# Antibody design against a PqqD family protein

The target, a PqqD family protein from Bacillota: MTILNNHSHPVKKKDIVYQSMPPDTILLNLDNGFYYSTNEIGAEVWDCCDGRHSIIDIIKHISNQYNVSADEIKNDVLSFIVDMKKEGLLQIQNDEV

The starting antibody Fv, with heavy and light chains each numbered sequentially: VH: QVQLVQSGAEVKKPGSSVKVSCKASGGSLSNFTVSWVRQAPGQGLEWMGWIIPIRGITNYAQKFQGRVIITADESSNTAYMELNSLKSEDTAVYYCAKDDIRAEGPLLLILLEGLDIWGQGTMVTVSS VL: DIVLTQTPLSLPVSLGDQASISCRSSQSSLLGNASHIRHWYLQKPGQSPKLLIYKVSNRASGVPDRFSGSGSGTDFTLKISRVEAEDLGVYFCSQDGFLFVLTFGAGTKLELK

Folding the sequences together gives this model.
């Protein structure tokens, strides 16, 4: 089980279909058949989940994009990534070993 | 127990508009998607569109794009469907129906299981 | 655009018969194995539709176990093992497309011979 921390690198799972319906992004997990909606902030986080950005990188990106402090958003970004992983939408790249 | 109660029957002239209400009780609109589905006399079901009230996002069937407006008022716990430029072929029973949603934190909504609760229907008759 | 073709459109039965209603999608969901986004509704005379089976094979709350759903690919089926009088009415299949675009079949009327 991969431990989630600020240095973890989330990556989109391959069987997820998604499309922008501004301000939201709609996602479908082909494995479970559930649909999901996330707002424009969640959509920006989702776009960063390419395995090349750490969670701290994502928090910094969102902080700069929306001109809010990292402290104001970090818990929301972290909980979103945890929730997305729980729903099978993201996985964590095992890059600390 | 969630219930959806719709406004009463309407008789309209061609070219006019109708606005049907759908009031939820036993649950909050913020916990549902709401779809509108119509059924012409002796015909099948035709999906018109949906709204996610907590987010204000709508999607409309292509056939109705430009004529239908779906809204929600969370303070009155009521969804609305307005159909403009009415024609005789718009004569139908109009249903609202819900699908549950679940929020996972502030950023993620999970949409779950098909249209499980339906309103009683509103007959709209368009006649000259 | 997805078209759902139901067969038969009318199904006369005697009480106690088995009944089988088929629905075929004009395409598999563009989402591959998302066939489980397919549902069945029953509309009894003078009533609103009610959800009967969701995600191909799951019975909605309060639905008797004589109803079952199955299917894969473009085809899904509703079966009633022993038809009762309360089962009479019109059955609609549905499929949720991407962005929750709902499509309904034309309906199958289950009626007494």
């Amino acid at each position: 089980m991969t431990i989630l921390n600020n240095h973890s690198h989330p990556v989109k799972k391959k069987d997820i279909v998604y499309q922008s319906m501004p301000p939201d992004t709609i996602l479908l997990n082909l494995d479970n058949g559930f649909y999901y909606s996330t707002n424009e902030i969640g959509a920006e986080v989702w776009d960063c989940c390419d395995g090349r950005h750490s969670i701290i990188d994502i928090i910094k990106h969102i902080s700069n994009q929306y001109n809010v402090s990292a402290d104001e958003i970090k818990n929301d970004v972290l909980s979103f990534i945890v929730d997305m992983k729980k729903e099978g939408l993201l996985q964590i790249q095992n890059d600390e070993v | 127990q969630v219930q959806l109660v719709q406004s009463g029957a309407e008789v309209k002239k061609p070219g006019s508009s109708v606005k049907v209400s759908c009031k939820a009780s036993g649950g909050s609109l913020s916990n549902f998607t709401v779809s509108w589905v119509r059924q012409a006399p002796g015909q099948g079901l035709e999906w018109m569109g949906w709204i996610i009230p907590i987010r204000g996002i709508t999607n409309y069937a292509q056939k109705f794009q430009g004529r239908v407006i779906i809204t929600a008022d969370e303070s009155s716990n009521t969804a609305y469907m307005e159909l403009n430029s009415l024609k005789s072929e718009d004569t139908a029973v109009y249903y609202c129906a819900k699908d549950d949603i679940r929020a996972e934190g502030p950023l993620l909504l999970i949409l779950l299981e098909g249209l499980d609760i339906w309103g009683q229907g509103t007959m709209v008759t368009v006649s000259s | 655009d997805i078209v759902l073709t139901q067969t038969p459109l009318s199904l006369p039965v005697s009480l106690g018969d088995q009944a089988s209603i088929s629905c075929r999608s004009s395409q598999s969901s563009l989402l591959g194995n998302a066939s489980h986004i397919r549902h069945w509704y029953l509309q009894k005379p003078g009533q609103s539709p009610k959800l009967l089976i969701y995600k191909v094979s799951n019975r909605a709350s309060g639905v008797p176990d004589r109803f079952s759903g199955s299917g894969s690919g473009t085809d899904f089926t509703l079966k009633i093992s022993r038809v009762e009088a309360e089962d009479l009415g019109v059955y609609f299949c549905s499929q949720d497309g991407f962005l929750f675009v709902l499509t309904f079949g034309a309906g199958t009327k289950l009626e007494l011979k």

All structures and binding effects here are computed, not measured, and may be mistaken.

## Variant 1

Problem: After heavy I57T + L111Y and light G97H + F100T, is the binder predicted to attach better?

Solution: No, far less well. Heavy T57 gains a hydrogen bond to target D24, but heavy 111 and light 97 lose their backbone hydrogen bonds to target Y35. Light T100 gives up phenylalanine's packing against target I26 and Y35, and the binder shifts. Losing this hold around Y35 probably outweighs the new bond.

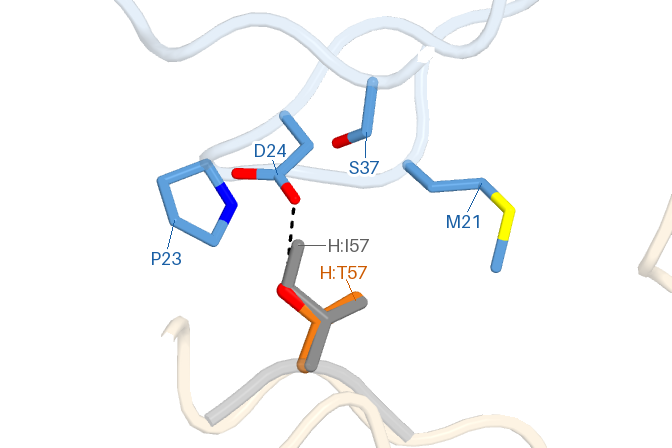
Heavy I57T near target P23 and D24, with the old side chain gray, the new one orange and target residues blue. Dashes in these pictures mark polar contacts in a single prediction; the text goes by what most predictions agree on, which may be fewer bonds.

## Variant 2

Problem: Is the heavy L107R + L108W + I110E and light N33Y variant predicted to be the better binder?

Solution: No, it is predicted to be far worse, with no reliable placement on the target. In the parent sequence, CDR-H3 residues L107 and L108 lie against a hydrophobic patch including target I41, F80 and M84, while heavy I110 meets target Y36 and E87. Charge and extra bulk plausibly disrupt that fit.

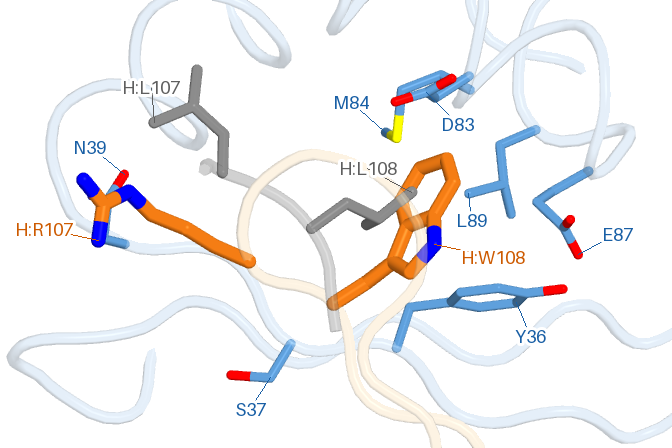
Heavy L107R + L108W with target Y36, N39, D83 and M84.

## Variant 3

Problem: Does heavy G105R + L107E + L109E with light L31A leave predicted binding intact?

Solution: No, it impairs binding severely, and the complex becomes too uncertain to interpret. Glutamates replace the leucines that rest on target I41, F80 and S37, and burying their charges would be costly. Alanine also shortens the light-chain residue that reaches target V17 and L30.

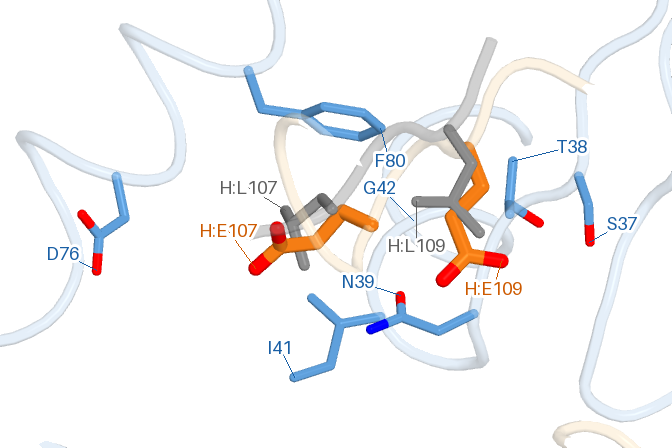
Heavy L107E + L109E with target S37, I41 and F80.

## Variant 4

Problem: Is heavy L107I + L111A + L112W with light L31H expected to make the binder stickier?

Solution: No, much less sticky. Heavy 107 moves from target I41 and F80 to Y36, D83 and M84, previously partners of heavy L108. Heavy A111 loses the backbone bond to target Y35, which heavy W112 now lies against. CDR-H3 seems to slip out of register, although all its new side chains are hydrophobic.

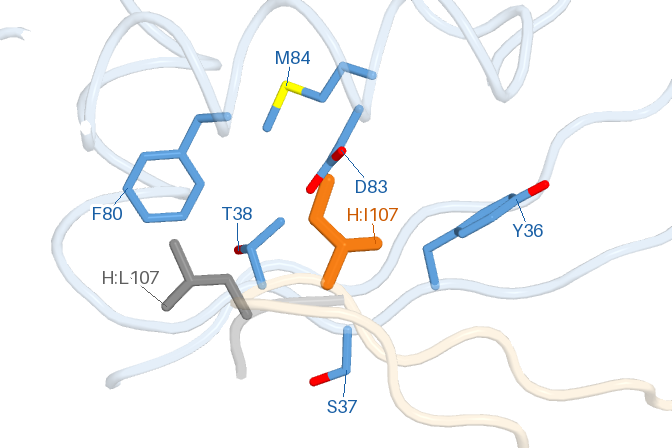
Heavy L107I near target Y36, D83 and M84, with the old binder superimposed on the new arrangement.

## Variant 5

Problem: Is the heavy L108Y and light L99Y variant predicted to bind more strongly?

Solution: No, it appears to bind more weakly. Heavy Y108 keeps leucine's partners and adds a hydrogen bond to target D83. However, light Y99 in CDR-L3 only grazes target Q19, where leucine nestles against Q19, M21 and I26. Heavy E104 also loses its salt bridge to target K86. Either loss could offset the added bond.

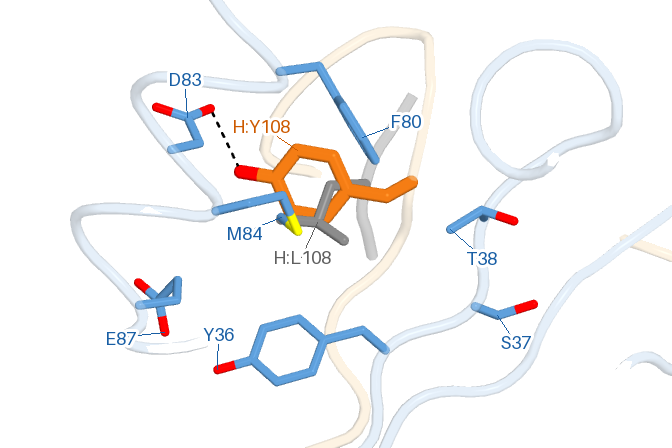
Heavy L108Y with target Y36, F80, D83 and M84.

## Variant 6

Problem: After heavy L109Y + I110M and light L31T + F98E, does the modelled binder attach better?

Solution: No, less well. Heavy Y109 still pairs with the backbone of target S37, though it no longer packs there, and heavy M110 retains target Y36. Light 31 and 98 both lose their close contact with target V17. Polar side chains probably cover this hydrophobic strand residue poorly.

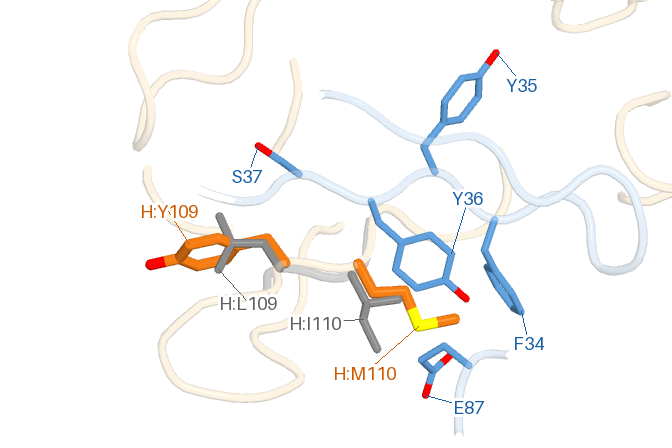
Heavy L109Y + I110M with target F34, Y36 and S37.

## Variant 7

Problem: Is the heavy L108F + I110Q variant predicted to be the better binder?

Solution: No, it is predicted to be far worse. Heavy F108 keeps target Y36, F80 and M84, exchanging D83 for L89. Heavy Q110 keeps target Y36, exchanging E87 for F34. Some packing at target S37 and L30 disappears, but these modest changes do not explain so large a decline.

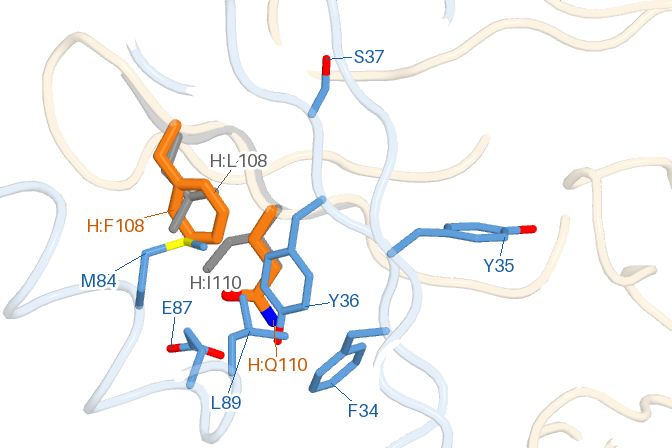
Heavy L108F + I110Q with target F34, Y36, M84 and L89.

## Variant 8

Problem: Does heavy L109P + L111F with light L31F + L99Y leave computed binding intact?

Solution: No, it greatly impairs binding, and no trustworthy complex emerges. In the parent sequence, heavy L109 and L111 pair backbone to backbone with target S37 and Y35, like a neighboring beta strand. Proline lacks an amide hydrogen and may break this pairing, although the accompanying aromatic substitutions could also contribute.

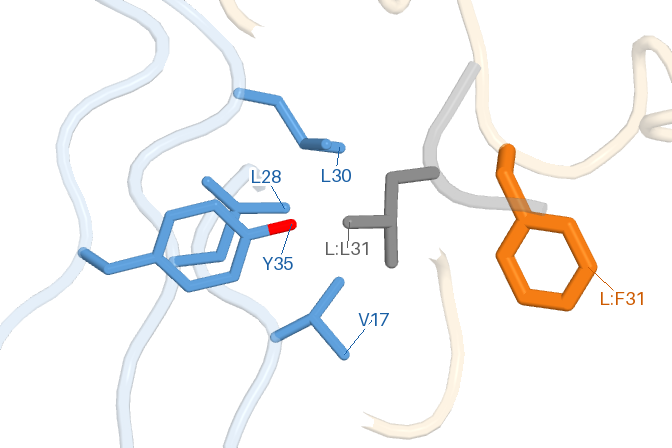
Light L31F near target V17 and L30, with the variant superimposed on the earlier design's arrangement.

## Variant 9

Problem: Is heavy L111R with light F100G predicted to make the binder stickier?

Solution: No, far less sticky. Both substitutions remove hydrophobic side chains from target Y35. Light G100 forms a backbone hydrogen bond there, but heavy R111 loses its own and moves to target F34. Heavy L108 now pairs with target S37, suggesting a slipped loop, and CDR-H2 lets go of target M21.

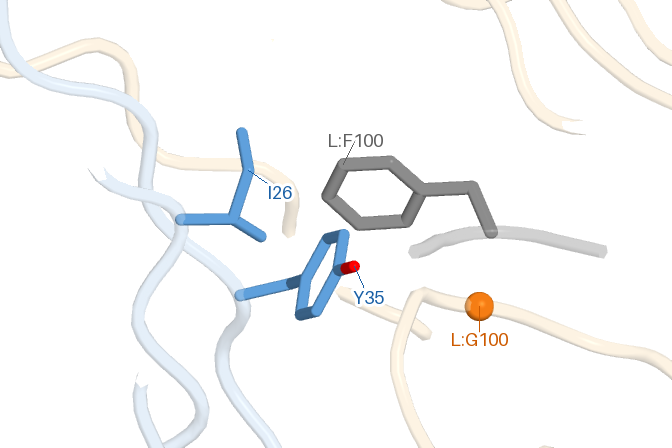
Light F100G with target I26 and Y35.

## Variant 10

Problem: Is the heavy L107N and light F100Y variant predicted to bind more strongly?

Solution: No, it appears to bind much more weakly. Heavy N107 keeps target F80 but loses I41 and the backbone bond to T38, while neighboring heavy L108 leaves target Y36 and F80. Light Y100 only brushes target Y35. A short polar residue at heavy 107 may loosen the loop, though the two substitutions cannot be separated here.

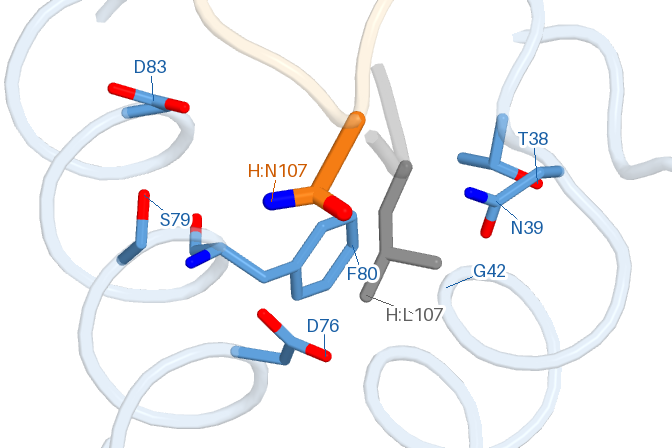
Heavy L107N with target T38, N39 and F80.

## Variant 11

Problem: After heavy E113D and light H36K + I37S + F100Y, is the binder expected to attach better?

Solution: Yes, it attaches better, and this becomes the parent sequence. In CDR-L1, K36 and S37 replace packing around target N32 and G33 with hydrogen bonds to the backbone of D31 and G33. Polar side chains plausibly suit this exposed turn. Heavy 113, previously without a steady partner, now meets target Y35. Light Y100 loses target I26 but rests on Y35, so F100Y is tolerated in this combination.

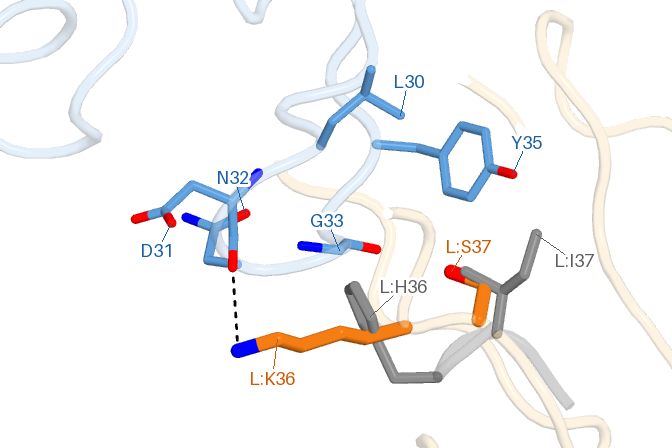
Light H36K + I37S with target D31, N32 and G33.

## Variant 12

Problem: Is the heavy P106Y and light D96S variant predicted to be the better binder?

Solution: No, it is predicted to be comparable, and the parent sequence stays. Heavy Y106 contacts target D76 more closely than proline does, while heavy L108 loses target M84. Light S96 preserves both the packing and the backbone bond to target Y35, suggesting that this contact needs no negative charge.

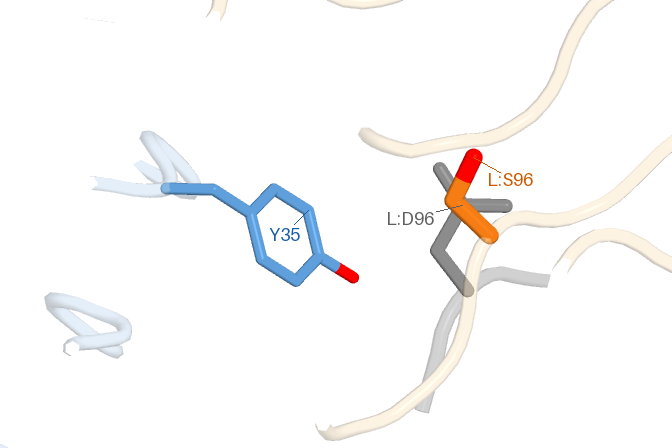
Light D96S beside target Y35.

## Variant 13

Problem: Does heavy G105H with light L99Q leave predicted binding intact?

Solution: No, it impairs binding sharply. Heavy H105 adds hydrogen bonds to target S79 and the F80 backbone, where glycine only skims D83. Light Q99 still meets target Q19, while heavy E104 moves away from target D83. The contacts offer no clear explanation, though the loop may need glycine's flexibility, or light 99 its hydrophobic leucine.

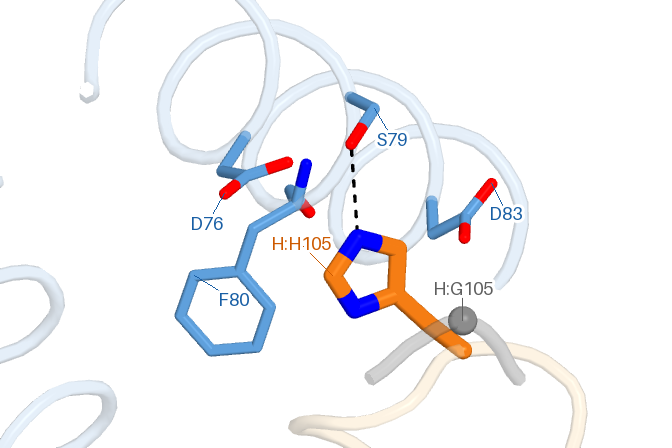
Heavy G105H with target S79, F80 and D83.

## Variant 14

Problem: Is heavy R55N with light K36Y expected to make the binder stickier?

Solution: No, far less sticky, and its position on the target is unresolved. Neutral asparagine cannot reproduce the salt bridge from heavy R55 in CDR-H2 to target D24. Tyrosine replaces the lysine that bonds to the target D31 backbone. Losing both positive charges near acidic residues is a plausible cause.

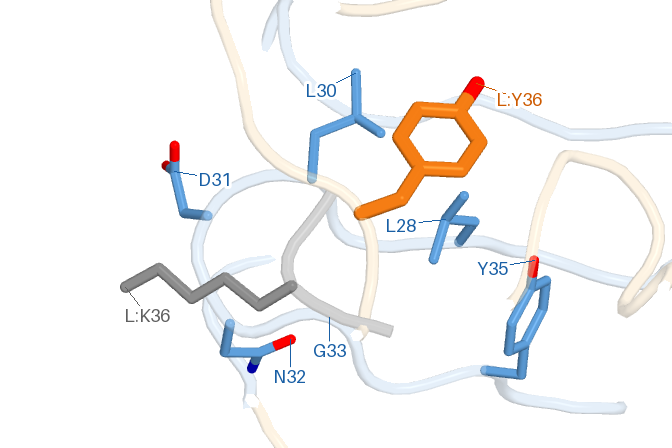
Light K36Y with target D31, N32 and G33.

## Variant 15

Problem: Is the heavy D100N and light D96N variant predicted to bind more strongly?

Solution: Yes, it appears to bind more strongly, and it becomes the parent sequence. The contacts do not show why: heavy 100 has no steady target partner before or after, and light 96 keeps its hold on target Y35. Removing two negative charges with little change in shape may ease repulsion from the acidic target, or the cost of burying them.

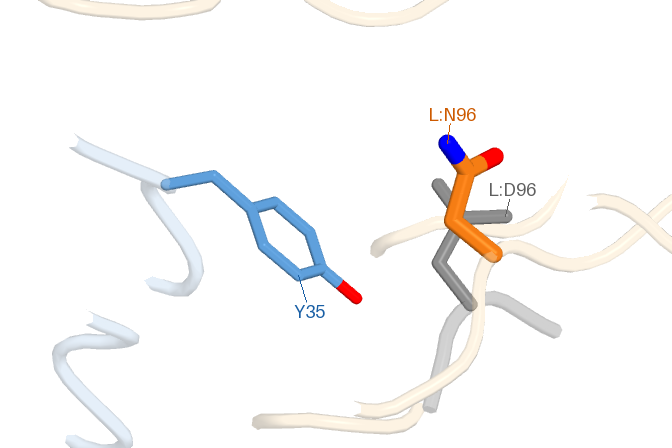
Light D96N beside target Y35.

## Variant 16

Problem: After heavy R55I + L108I + L111S and light L99S, is the binder predicted to attach better?

Solution: No, far less well, with no dependable binding arrangement. Heavy I55 cannot form the salt bridge to target D24, and heavy I108 alters the branching against target F80 and M84. The serines remove hydrophobic cover from target Y35, Y36 and M21. Several anchors probably weaken together.

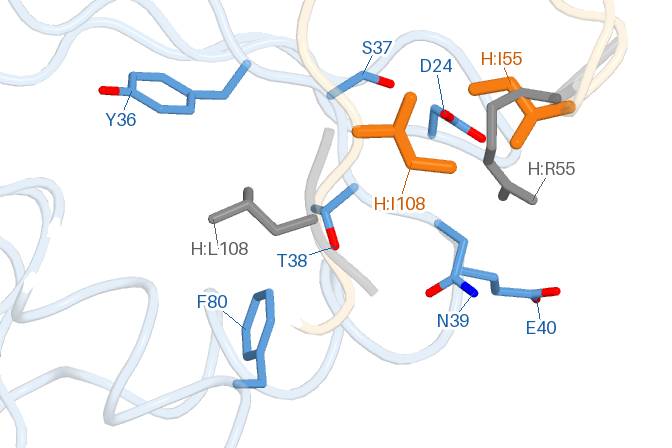
Heavy R55I + L108I near target D24, Y36 and F80, with the variant superimposed on the earlier design's arrangement.

## Variant 17

Problem: Is the heavy E104H + L107M + L109F and light F98Y variant predicted to be the better binder?

Solution: No, it is predicted to be comparable, and is not carried forward. Heavy M107 retains target I41 and F80, with its backbone bond moving from T38 to N39. Heavy F109 stays paired with target S37. Heavy H104 sheds the like-charge approach to target D83 and E87 but also the K86 salt bridge. Light Y98 keeps target V17 while losing Y18 and Q19. Gains and losses may cancel.

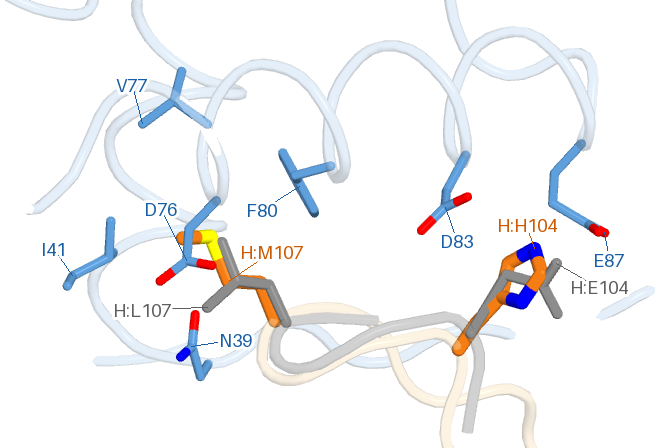
Heavy E104H + L107M with target N39, I41, F80, D83 and E87.

## What this target wants from a binder

Variant 15 is the best overall, and is predicted to bind far better than the starting design. It carries heavy D100N + E113D and light H36K + I37S + D96N + F100Y.

Its sequence: VH: QVQLVQSGAEVKKPGSSVKVSCKASGGSLSNFTVSWVRQAPGQGLEWMGWIIPIRGITNYAQKFQGRVIITADESSNTAYMELNSLKSEDTAVYYCAKDNIRAEGPLLLILLDGLDIWGQGTMVTVSS VL: DIVLTQTPLSLPVSLGDQASISCRSSQSSLLGNASKSRHWYLQKPGQSPKLLIYKVSNRASGVPDRFSGSGSGTDFTLKISRVEAEDLGVYFCSQNGFLYVLTFGAGTKLELK

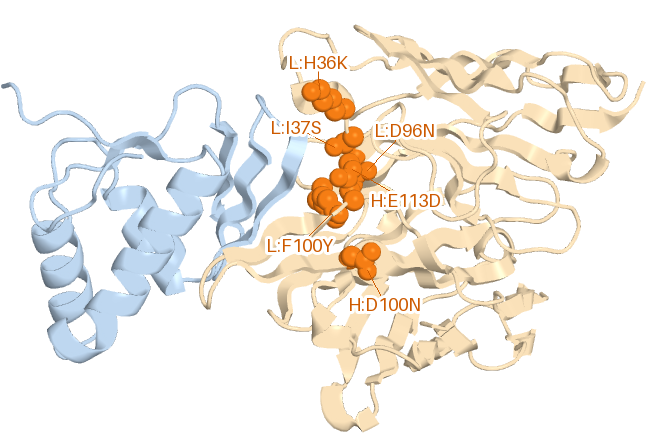
The final complex, with the target pale blue, the binder pale orange and side chains that differ from the start as orange spheres.

The predictions favor a hydrophobic CDR-H3 running alongside the target's strand, with heavy L109 and L111 bonded to the backbone of S37 and Y35. Heavy L107 and L108 cover the patch around target I41, F80 and M84, and heavy I110 rests on target Y36. Methionine at heavy 107 and phenylalanine at heavy 109 appear tolerated together, whereas every variant that changes heavy L108 or L111 fares worse.

Around this core, they favor heavy R55 against target D24, light F98 and L99 over target V17, Q19 and M21, and light N96, G97 and Y100 around target Y35. The improvements come with polar residues at light 36 and 37 and neutral amides at heavy 100 and light 96. Since substitutions always arrive in groups, each individual role remains an inference.

The predictions argue against charged or polar residues on the hydrophobic patches, proline in the paired strand, and new hydrogen bonds gained at the expense of existing anchors.